Side-chain recognition between a minibinder and UreE

The target was UreE from Sphingobacterium, a urease accessory protein of a family that helps deliver nickel to urease. Its sequence, possibly a single domain of the protein, was: MLYISDNNYTDIPSGIAEELVYMEWYEVRKTLLERETSTGRMIRIQRESGEYLNEGQVVHLDDNYAVRLYIKPCDCIILHSKDAQMAGQFCFDVGNRHLPVFCLNEASFAVAYDGRLYSALSAKYTGHIELTSARLLPDQALHMFRKNKISV

The site comprised a helix and neighboring strands and loops, with a mixture of polar and nonpolar side chains. The binder was a helical protein of 90 residues, starting from this sequence: GSEEQEAIDRKVMEAFRKKVEEAVAEVRKGNEKESRKLLQQGLDLVEKRVEENPAFYNIASQYASTSKFILRLKTGYQESLEELLELVRQ

Here is the predicted structure of the unmutated complex.
Amino acid sequence: MLYISDNNYTDIPSGIAEELVYMEWYEVRKTLLERETSTGRMIRIQRESGEYLNEGQVVHLDDNYAVRLYIKPCDCIILHSKDAQMAGQFCFDVGNRHLPVFCLNEASFAVAYDGRLYSALSAKYTGHIELTSARLLPDQALHMFRKNKISV
Amino acid sequence: GSEEQEAIDRKVMEAFRKKVEEAVAEVRKGNEKESRKLLQQGLDLVEKRVEENPAFYNIASQYASTSKFILRLKTGYQESLEELLELVRQ
């Protein structure tokens, strides 16, 4: 069992083998979870902070190997629109469902798939909605909150 | 108790609404830079409260998402901000 805490590494020396830990987009703020890496290594993430884990973040590094975070693709509802009013309304509607909106680019806004949400959004934004697979990354989120440390 | 947390949440939403009002007033005067600063301050109040009381996210999420969207706009800022004000006043 590899134990992972609040460590974050930026550089991996040449010759160090890399393994991936696969996570769902909604797990990046979890402080406790157990996962199997891409090579079958069991890991336990136990963090004190609620800071979100980033795509590609190196969460473990030693002389033998590194573990890097990989956020899995998921089914997404994507609004395609260059109309700021339409995009703003979409952000408000999705926020009303307590889900983050991810800005994929200047004209594409994503939310994780939910069948009822898809039906409602398809009806309201006729011709602007695509259902497809995409990765929802924390740095693309419009309201993914960072951990605020309680310190004296 | 939960009544105390709800009272604090309502005060935070009132403070957010006032920041949006101030931001609209500034952008109407042509002071978009100051307007964006005020909107960011309102968003900071909401985000700080979510960290203190995670249940507040259920109330605040649509306003936080919309505020972040507006703050990213290159064009249409004033129109979108004024729409946010209408939504907050509901």

All complexes were modelled, and effects on binding were computed from their interfaces rather than measured. Each step made substitutions in the binder and was compared with the parent, the best design up to that point.

1. S61Q/Q62V, in helix 3, lowered predicted affinity. The pair lengthened one polar side chain and replaced its neighbor with a branched, nonpolar one. Neither the starting design nor the variant could be placed reliably on the target, so contacts offered no explanation.

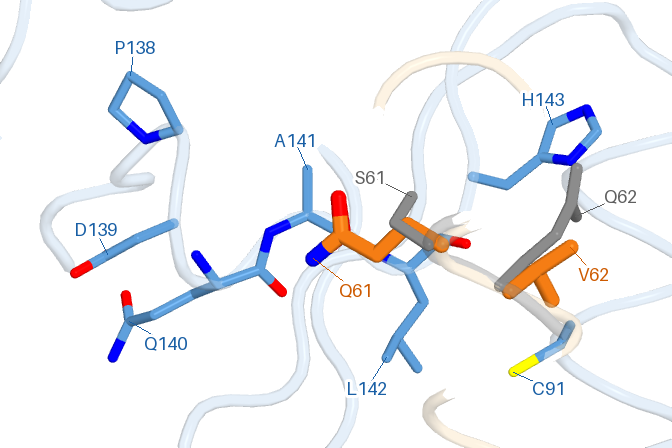
S61Q/Q62V near target C91 and P138 to H143, with the parent overlaid on the variant's pose; old side chains are gray, new ones orange and target residues blue. Only one of the repeated predictions is pictured each time, with dashes for its possible hydrogen bonds; the description keeps to bonds found in a majority of the models.

2. E51Q/Y63Q, in helices 2 and 3, was computed to be unfavorable. It removed a negative charge and an aromatic ring together. The binding geometry remained uncertain, and the two effects could not be separated.

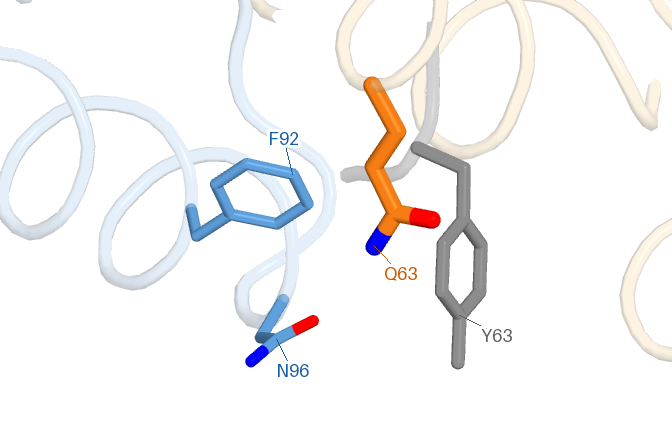
Y63Q with target F92 and N96.

3. With F69I, in helix 3, predicted binding was weaker. No dependable model of the complex emerged, but the single substitution suggested that a smaller, branched hydrocarbon could not stand in for the flat phenyl ring.

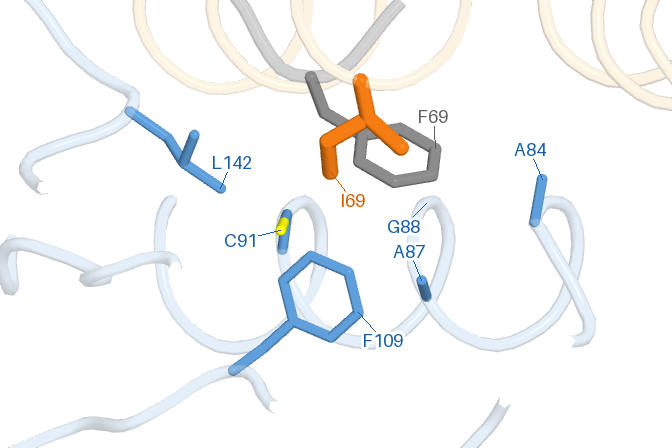
F69I among target A84, A87, G88, C91, F109 and L142.

4. Y63T, in helix 3, reduced predicted affinity. Contacts were again unresolved, although this time the loss belonged to position 63 alone. Threonine offers much less surface than tyrosine and is less suited to a helix, and either property might have mattered.

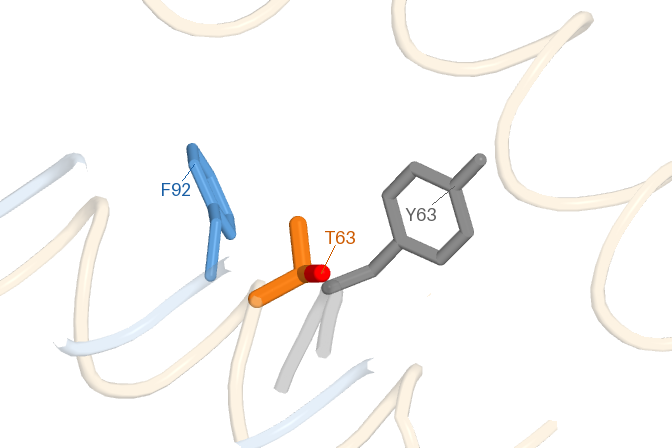
Y63T beside target F92.

5. E83R, in helix 4, was unfavorable in the calculation. Reversing the charge left the binder's placement unsettled, and gave no sign that a positive side chain suited this position.

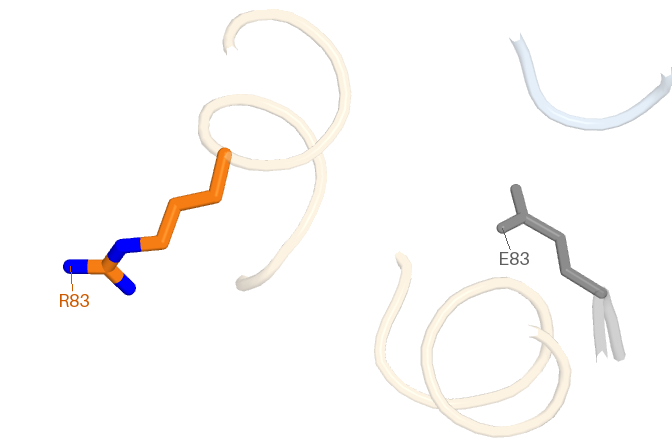
E83R, with the parent overlaid on the variant's pose and no target residue near enough to draw.

6. N58F/L73K weakened predicted binding. It put an aromatic ring on helix 3 and a charge in place of leucine in the following loop. Without a trustworthy complex the cause stayed unknown, and the starting design remained the parent.

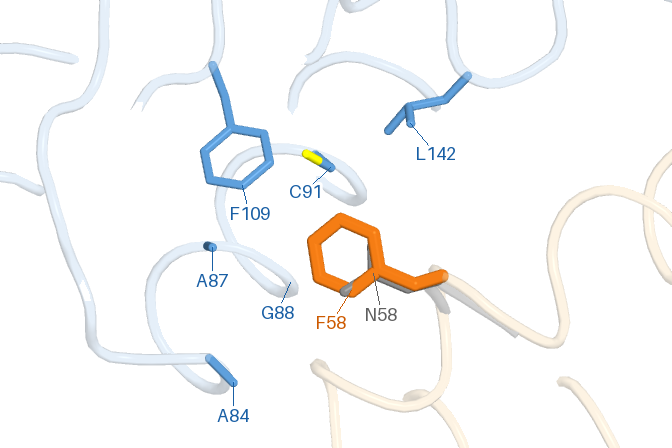
N58F, with the parent overlaid on the variant's pose and target A84, A87, G88, C91, F109 and L142 drawn.

7. With E83L, in helix 4, predicted affinity rose sharply. The binder now adopted a well-defined position, with its L83 against target Q85, G88 and Q89. A glycine leaves part of a helix surface exposed, and leucine could plausibly cover that patch along with the methylene groups of the adjacent glutamines. Since both glutamate and arginine fared worse, the position appeared to prefer a nonpolar side chain. E83L was carried forward.

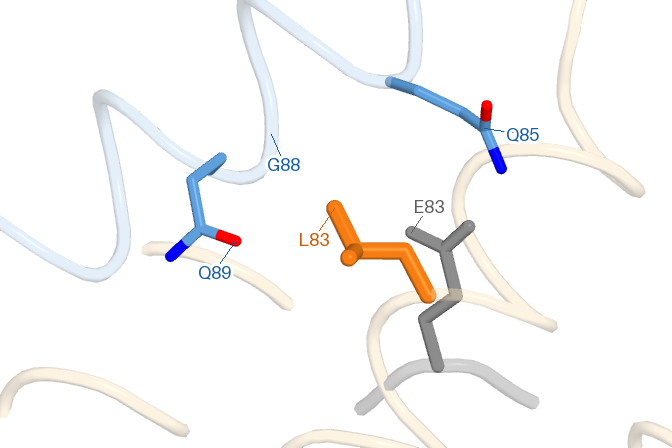
E83L with target Q85, G88 and Q89.

8. Y63V/L87I, in helices 3 and 4, made predicted binding much weaker. In the parent, binder Y63 and L87 both rested against target F92, whereas the variant could no longer be docked with confidence. Two β-branched residues probably failed to enclose the target ring as tyrosine and leucine had. Step 4 pointed toward the lost tyrosine, but L87I could also have contributed. Neither was kept.

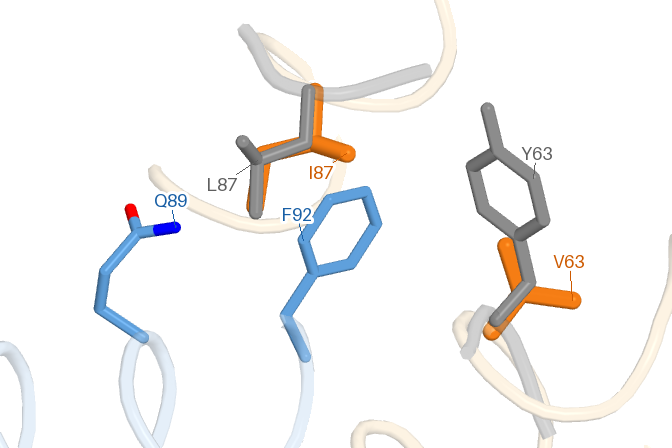
Y63V/L87I with target Q89 and F92.

9. Q62G/A64I, in helix 3, was computed to be favorable. Binder Q62 had lain against target F92, G95 and N96, while G62 made a backbone hydrogen bond to N96. Binder A64 had lacked a consistent partner, but I64 reached target H143. Nearby, binder S65 met target C91, and binder T66 settled against target G88 and hydrogen-bonded to its backbone, although binder N58 lost its backbone bond to target H98. Removing bulk may have let the helix seat more closely while isoleucine added nonpolar surface. Both substitutions entered the parent, their separate shares unknown.

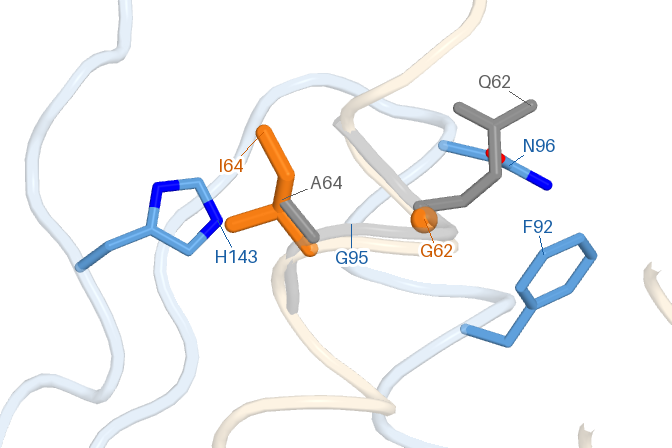
Q62G/A64I with target F92, G95, N96 and H143.

10. S65T/S80G, in helices 3 and 4, raised predicted affinity. Binder S65 had contacted only target C91; threonine, with its extra methyl group, also reached V101 and L142. Binder S80 had packed against target A84 and hydrogen-bonded to its backbone, whereas glycine merely grazed it. Elsewhere, binder Y57 gained hydrogen bonds to target H98 and H143, and binder S61 met target F145. Packing was lost between binder Y57 and N58 and target H98, and between binder L73 and target A84. Better filling of a nonpolar recess was a plausible cause, though neither substitution was tested alone. Both were retained.

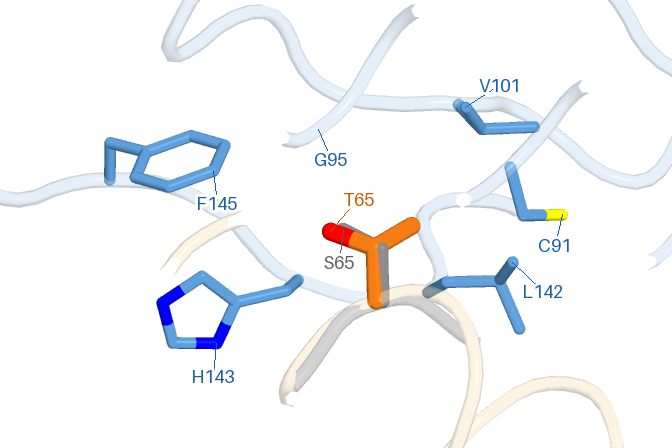
S65T among target C91, G95, V101, L142, H143 and F145.

11. S61G/G62S, in helix 3, left predicted affinity about the same. Binder S61 had hydrogen-bonded to the backbone of target G95 and leaned on F145, while glycine only brushed these residues and N96. Binder position 62 exchanged its backbone bond to target N96 for packing against F92 and N96, and binder T66 lost its bond to target G88. Gains and losses may have balanced, and the parent was kept.

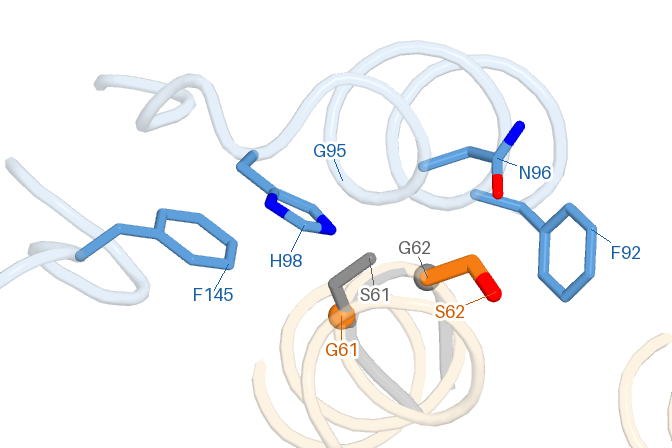
S61G/G62S with target F92, G95, N96, H98 and F145.

12. E47R/K68E, in helices 2 and 3, was computed to be roughly neutral. Binder position 47 lost a marginal contact with target H143. Binder E68 still lay against target L142 but lacked the lysine's packing and hydrogen bond with H143. Those interactions therefore seemed dispensable, at least in this pairing, which was not adopted.

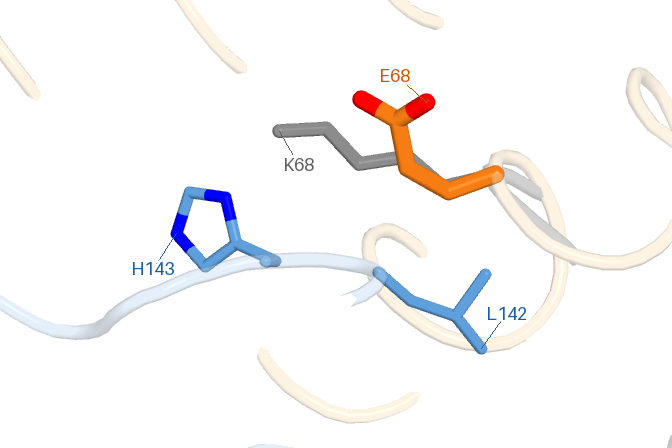
K68E beside target L142 and H143.

13. With N58Y/R72M, in helix 3, predicted binding hardly changed. The tyrosine packed against target H98, which asparagine had only skimmed, and methionine added target C103 to the arginine's contact with L142. Binder Y57, however, traded its backbone bond to target H98 for packing, and binder S61 lost its packing against target F145. The added nonpolar contact brought no evident net benefit, so the parent stood.

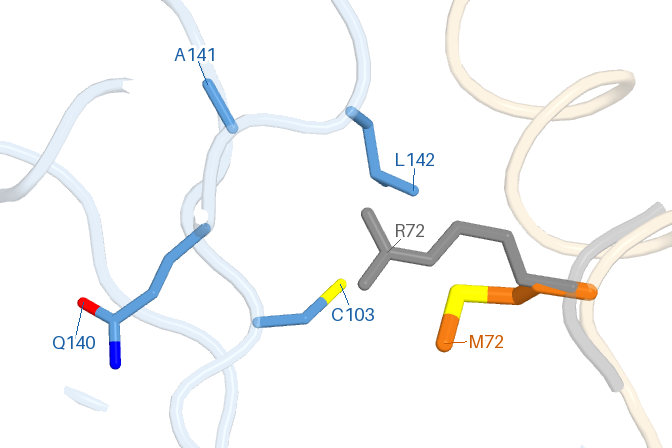
R72M with target C103, Q140, A141 and L142.

14. F69Y/L73E, in helix 3 and the next loop, had little effect on predicted affinity. Tyrosine met the same target residues as phenylalanine: A84, A87, G88, C91, F109 and L142. Together with step 3, this suggested a preference for an aromatic ring. Binder position 73 lost its faint contact with target A84, and the salt bridge from binder K74 to target E106 disappeared. The pair was not carried forward.

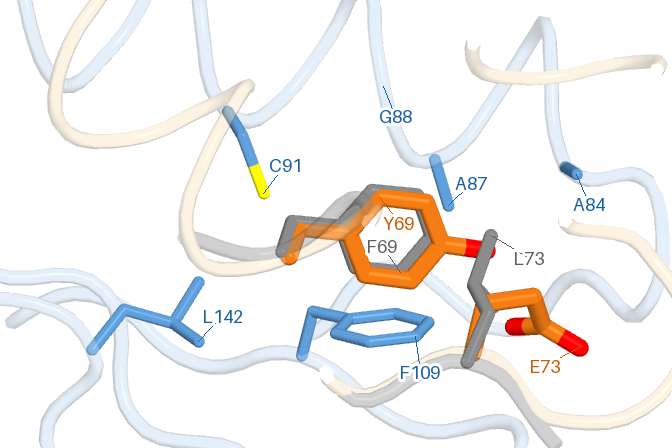
F69Y/L73E with target A84, A87, G88, C91, F109 and L142.

15. With K68T/G80M, in helices 3 and 4, predicted affinity fell steeply. Threonine kept contact with target L142 but not H143, and methionine pressed against target Q85 and G88, whereas glycine had only grazed A84. Binder Y57 lost its hydrogen bonds to target H98 and H143, and binder S61 its packing against target F145, although binder N58 and T66 gained packing against target H98 and F92, respectively. Because losing K68 had been tolerated in step 12, the bulky methionine may have shifted the binder, but an effect of threonine could not be excluded. The parent was retained.

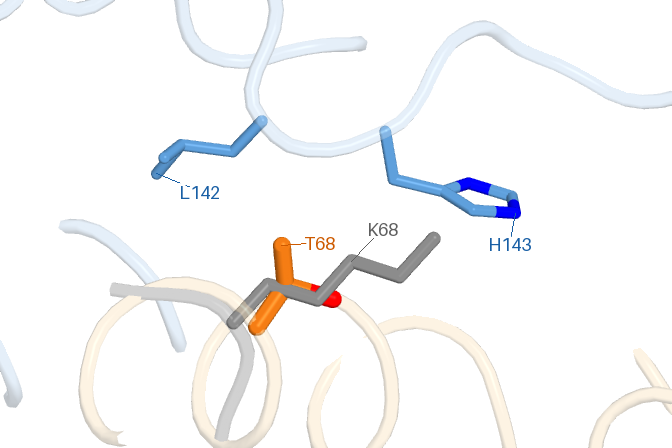
K68T beside target L142 and H143.

The best design came from step 10 and carried Q62G/A64I/S65T/S80G/E83L. It had a confidently modelled interface and much stronger predicted binding than the start. Its sequence was: GSEEQEAIDRKVMEAFRKKVEEAVAEVRKGNEKESRKLLQQGLDLVEKRVEENPAFYNIASGYITTSKFILRLKTGYQEGLELLLELVRQ

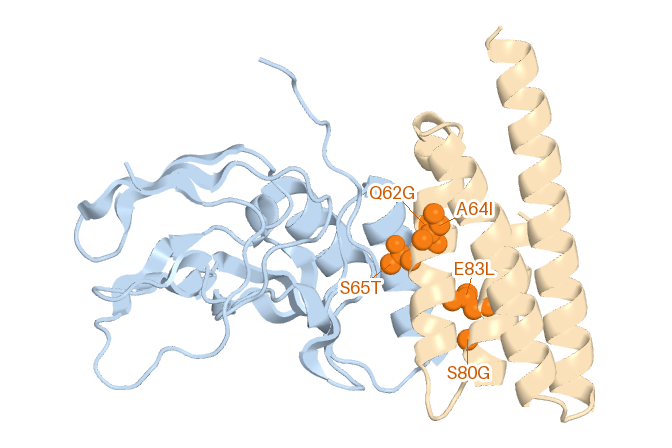
The whole final complex, with the target pale blue, the binder pale orange and side chains that differ from the start as orange spheres.

For this target, the predictions favored close, largely nonpolar packing by binder helices 3 and 4. The clearest preference was for leucine at binder position 83, over target G88 and between Q85 and Q89. They also favored an aromatic ring at binder position 69, in the patch around target C91, F109 and L142, and binder Y63 with L87 against target F92. Binder I64 and T65, each introduced alongside a glycine, extended the packing to target H143, V101 and L142, while binder Y57, S61, G62 and T66 supplied hydrogen bonds.

Small residues suited binder positions 61, 62 and 80, and positions 47, 58, 68, 72 and 73 accepted some variation, though both conclusions rested on paired substitutions. The predictions argued against a charge at binder position 83, against losing the ring at 63 or 69 and, less certainly, against a bulky side chain at 80.